# A Helical Minibinder Against an Acidovorax DUF2190 Protein

The target is a DUF2190 domain-containing protein from an unclassified Acidovorax, possibly a single domain of it: MALKQATRGAQPVMSAEFDFSFNDTMKDVNGVTKTFGSVYTDAGVFEVINLPLGAVVIGGDLIVEEQGVGPTAYTAAVGTSGSASAFLAATTLLSAAGTRVALTGLGLAATDGKNVRVTIASTVANATAGKFRLRLEYVIDGRVTEVNPN

The starting design is a 92-residue minibinder: GGSSMSNAEYMERQMEKIMREFETRMRENAGDSSKAKRVMEEFVEEMEDLYTEVMEEAGPDGDSDEVQEIFMRYLSRFQKAYEEFMKEAARS

The target site combines strand residues (Thr72, Ala73, Thr75 to Ala77, Thr119 to Thr123) with loops (Val39 to Ala43, Ser83 to Ser85, Ala89, Ala90, Val124). Small side chains dominate it. All structures and binding outcomes here come from computation, not experiment. Each mutant is built on the current lead, initially the starting design, and compared with it.

## The faces of helices 2 and 3

The first mutant, Gln79Met, replaces an amide with a thioether in binder helix 3. The starting design has no reliable placement on the target, so its residues have no known partners. Predicted target engagement is reduced, and the placement stays uncertain.

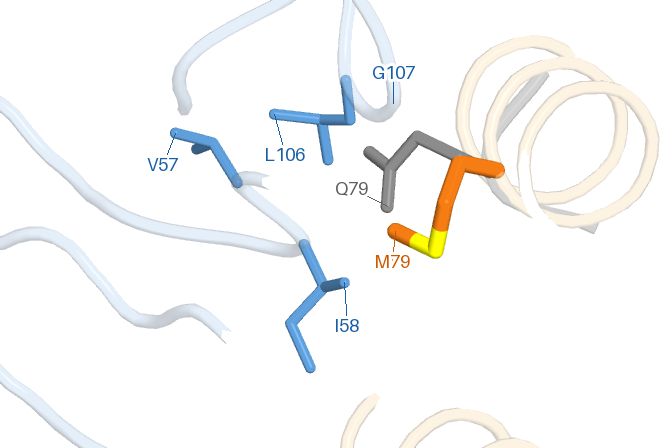
Gln79Met near target Val57, Ile58, Leu106 and Gly107, with the old binder overlaid on the new pose; the old side chain is gray, the new orange and the target's residues blue. In every panel, a dashed line is a polar contact in that particular model; the text goes by what most predictions agree on, which may be fewer bonds.

Gln68Glu, also in helix 3, adds a negative charge with little change of shape. It underperforms the current lead in the prediction, again without a dependable pose.

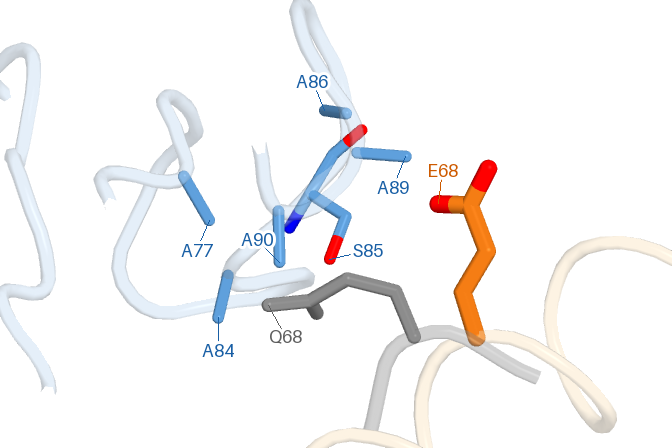
Gln68Glu with target Ala77, Ser85, Ala89 and Ala90.

Gln79Tyr tries an aromatic ring and gives a worse predicted binder. Neither replacement of Gln79 settles the docking, so contacts cannot explain either loss.

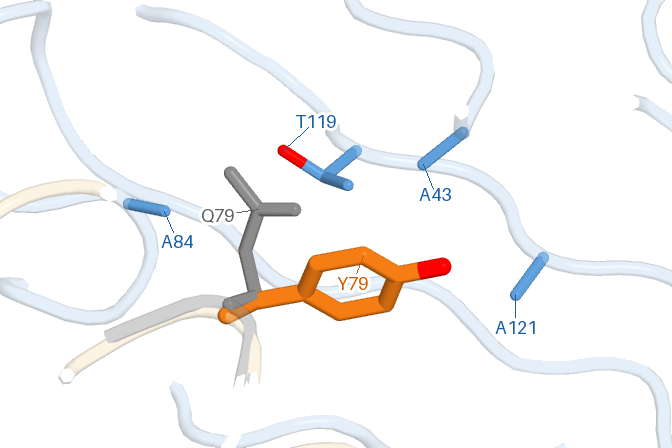
Gln79Tyr near target Ala43, Ala84, Thr119 and Ala121, with the old binder overlaid.

Given Glu41Asp, which shortens an acid in helix 2, the mutant is expected to fall short of the current lead. Its position on the target is unresolved.

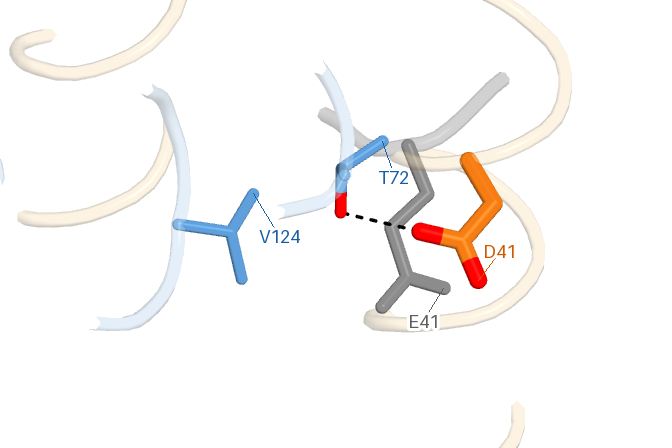
Glu41Asp with target Thr72 and Val124.

When Val44Asn puts a polar amide in place of a hydrophobic group in helix 2, predicted affinity falls. No trustworthy pose emerges.

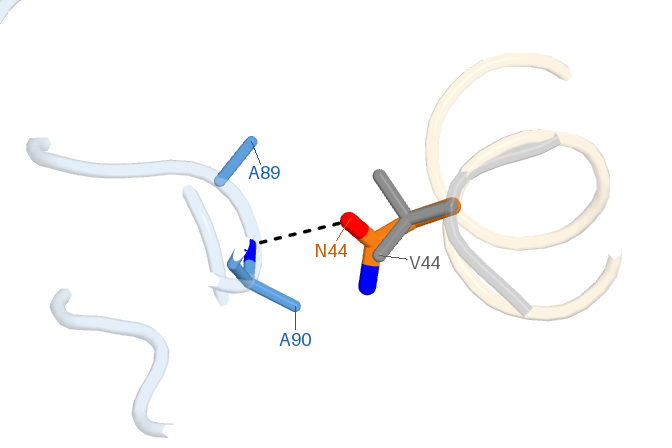
Val44Asn near target Ala89 and Ala90, with the old binder overlaid.

Leu75Thr and Ser76Thr place two β-branched residues side by side in helix 3. Modelled engagement is reduced and docking remains uncertain. Threonine's modest helix propensity may contribute, but neither mutation can be singled out.

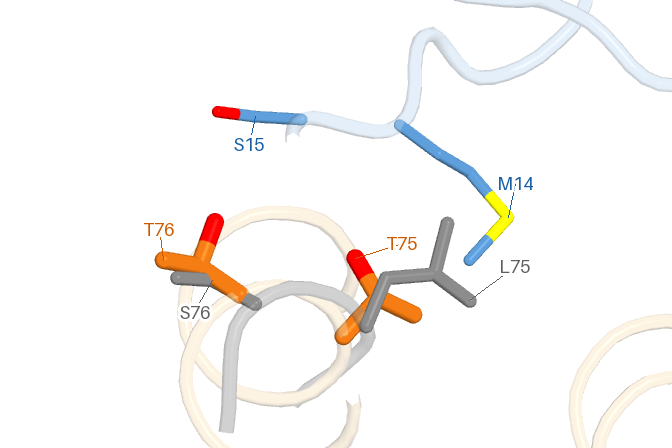
Leu75Thr and Ser76Thr near target Met14 and Ser15, with the old binder overlaid.

Glu41Ala removes the helix 2 acid altogether. This mutant is computed to underperform the lead, with no reliable interface to show why.

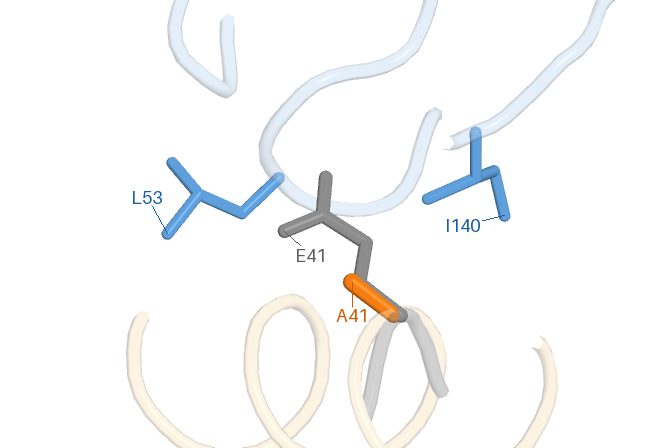
Glu41Ala near target Leu53 and Ile140, with the old binder overlaid.

Tyr82Glu trades a ring in helix 3 for a carboxylate. The prediction is a worse binder, still without a settled pose, and the starting design remains the lead.

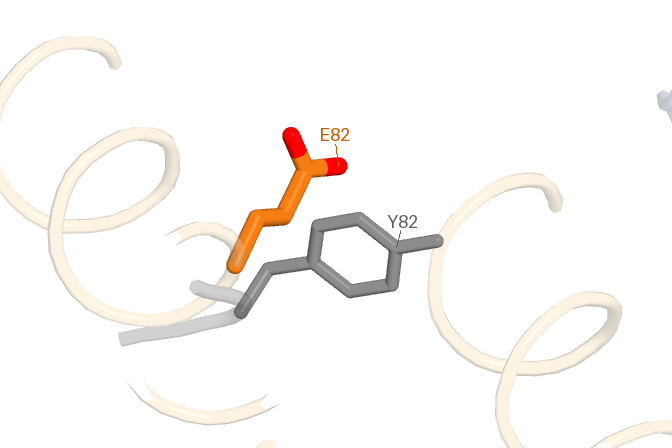
Tyr82Glu, with the old binder overlaid and no target residue close enough to draw.

## The binder's ends

Gly2Asn alters the N-terminal loop, while Met86Lys adds a charge late in helix 3. Neither original residue has a known partner. Given both mutations, the mutant is expected to surpass the current lead, and both are carried forward. The design now has a pose in which contacts can be read, yet neither new residue touches the target consistently. The benefit may be indirect, and it cannot be assigned to either mutation alone.

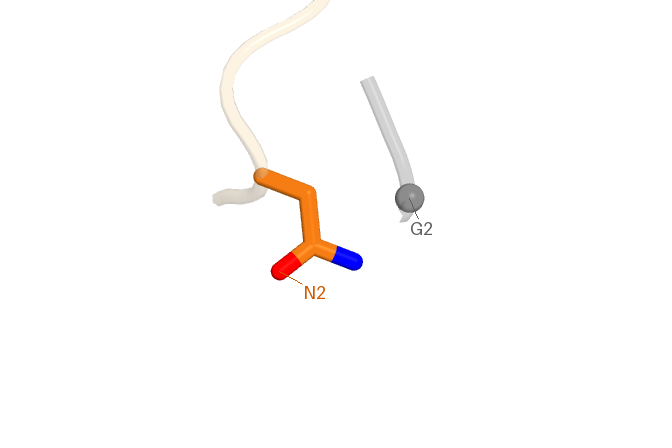
Gly2Asn, with the old binder overlaid and no target residue close enough to draw.

## The strand surface

Binder Glu48, in helix 2, rests against target Ala73. When Glu48Asp shortens it, predicted affinity falls. Asp48 keeps no persistent contact, and binder Leu75 also loses Ala73, although binder Gln68 gains a hydrogen bond to the backbone of target Ala90. Since the charge is unchanged, the likely problem is reach: glutamate's extra methylene lets it meet the alanine. Glu48 stays.

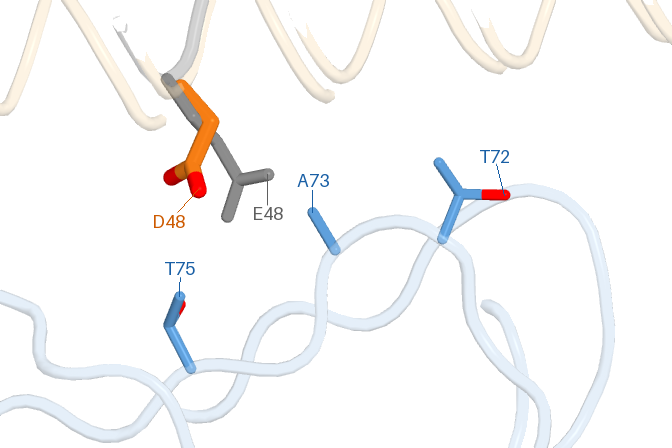
Glu48Asp with target Thr72, Ala73 and Thr75.

Met72Phe changes a helix 3 residue that lies against target Thr119 and Ala121. Predicted engagement is greatly improved, and the mutant becomes the current lead. Phe72 keeps both partners and adds target Ala77 and Ala90. A broad, rigid ring probably covers this floor of small side chains better than a flexible methionine. Binder Gln68 gains the Ala90 backbone bond and Leu75 loses Ala73, but the same shifts accompany Glu48Asp, which points to the ring as the source of the gain.

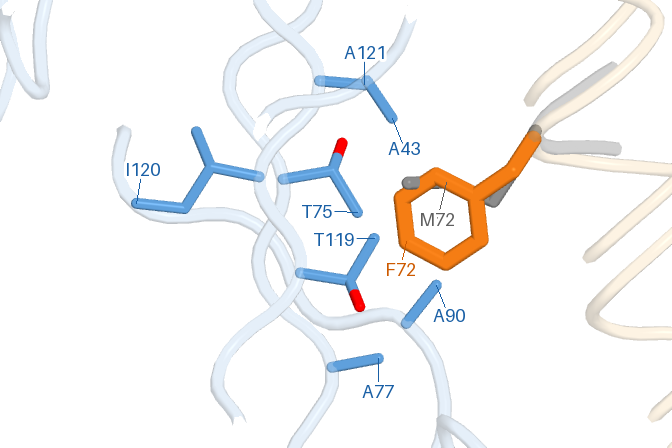
Met72Phe with target Ala77, Ala90, Thr119 and Ala121.

## The strand edge and neighboring loops

Val44Lys replaces the helix 2 valine that contacts target Thr72 and Ala73. In the model it underperforms the current lead by a wide margin. The binder no longer docks reliably, plausibly because a long, charged side chain suits this compact nonpolar contact poorly.

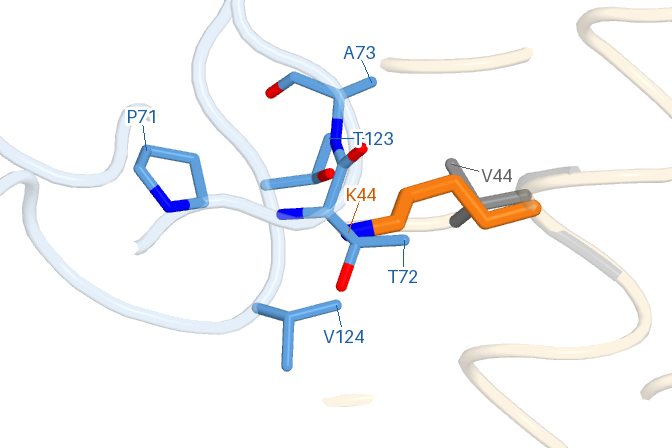
Val44Lys overlaid on the earlier design's pose, with target Pro71, Thr72, Ala73, Thr123 and Val124.

The next mutant combines Val44Ile, at the same Thr72 and Ala73 contact, with Asp65Ser in helix 3, where the aspartate touches and hydrogen-bonds to target Ser83. The result is a much worse predicted binder. Ile44 retains both partners and adds target Thr123, whereas Ser65 loses the hydrogen bond and only grazes target Ser83 and Ser85. The lost polar anchor is a plausible cause, but crowding by isoleucine cannot be excluded. Neither mutation is kept.

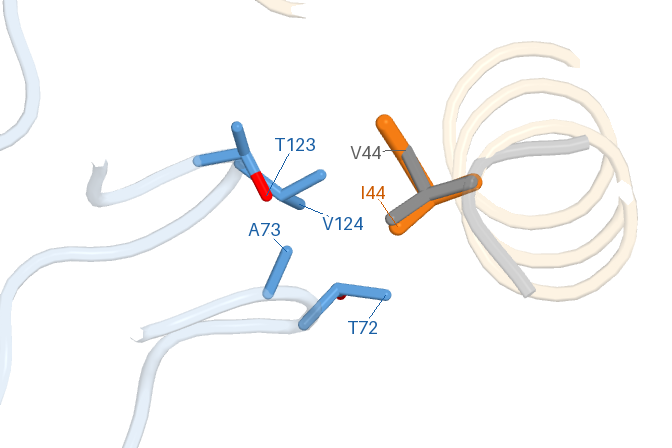
Val44Ile with target Thr72, Ala73, Thr123 and Val124.

Glu48Ile and Leu75Lys replace binder residues that touch target Ala73 and Thr123, respectively. Given this pair, the mutant is expected to fall far short of the current lead. Both contacts survive, Ile48 adds target Thr75, and Lys75 hydrogen-bonds to the backbones of target Tyr40 and Ser122. However, the binder shifts. Its Lys37 leaves target Val124, Tyr51 loses its bond to the Ala90 backbone, and Asp65 loses its bond to Ser83. The local gains apparently do not repay these distant losses, though which mutation drives the shift is unknown. The lead is unchanged.

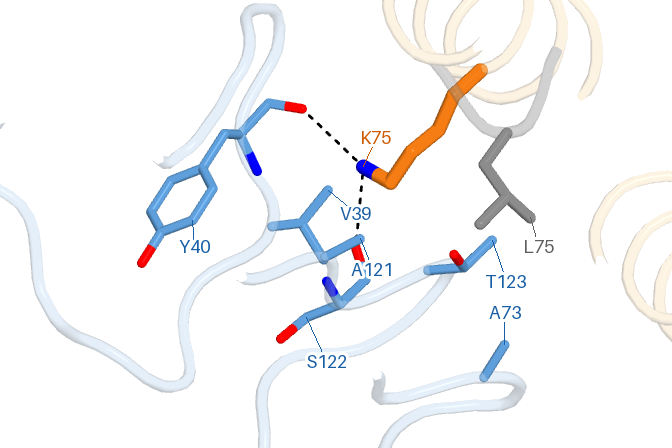
Leu75Lys with target Tyr40, Ala121, Ser122 and Thr123.

Binder Gln68 touches target Ser85 and Ala89 and hydrogen-bonds to the backbone of Ala90. When Gln68Asn shortens it, predicted affinity rises, and the mutation is kept. Asn68 gives up Ala89 but retains Ser85 and the backbone bond, while binder Phe72 gains target Thr75. The shorter amide may make the same bond with less flexibility and let the nearby ring settle more fully.

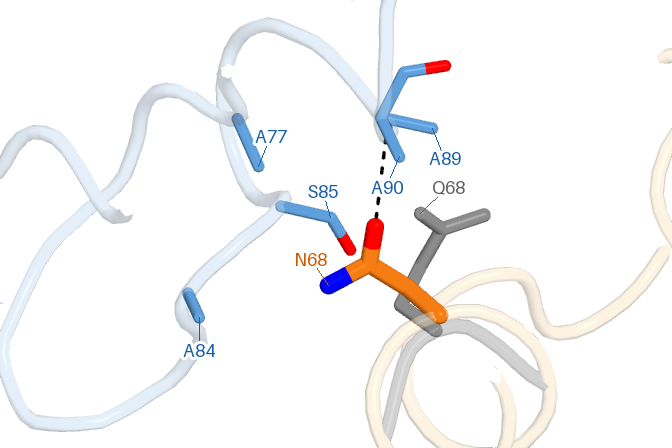
Gln68Asn with target Ser85, Ala89 and Ala90.

## The assembled interface

The best design overall carries Gly2Asn, Gln68Asn, Met72Phe and Met86Lys. It has a confidently modelled interface and is predicted to bind far better than the start.

Its sequence is: GNSSMSNAEYMERQMEKIMREFETRMRENAGDSSKAKRVMEEFVEEMEDLYTEVMEEAGPDGDSDEVNEIFFRYLSRFQKAYEEFKKEAARS

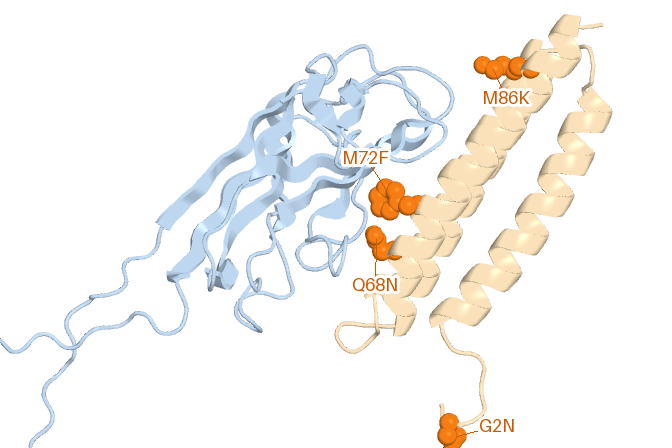
The final complex, with the target pale blue, the binder pale orange and the side chains that differ from the start as orange spheres.

The predictions favor an aromatic ring at binder position 72, spread over target Ala43, Thr75, Ala77, Ala90, Thr119 and Ala121. Around it, they favor a compact hydrophobic Val44 against target Thr72 and Ala73, and a Glu48 long enough to reach Ala73. Binder Phe71 and Leu75 extend the nonpolar contact to target Ala90 and Thr123, while Lys37, Met40, Glu41 and Tyr82 gather around target Val124.

Polar groups secure the loops in the model. A short neutral amide at binder position 68 and Tyr51 both bond to the target's Ala90 backbone, and Asp65 bonds to Ser83 and Ser85. Binder Ser76 and Gln79 bond to the backbones of target Thr41 and Val124, and Lys80 forms a salt bridge with Asp42. Several of these roles are seen in the structure but never tested by mutation.

The predictions argue against lysine or asparagine at position 44, a shorter acid at 48, and combinations that gain local contacts while giving up the hydrogen bonds to the target's loops.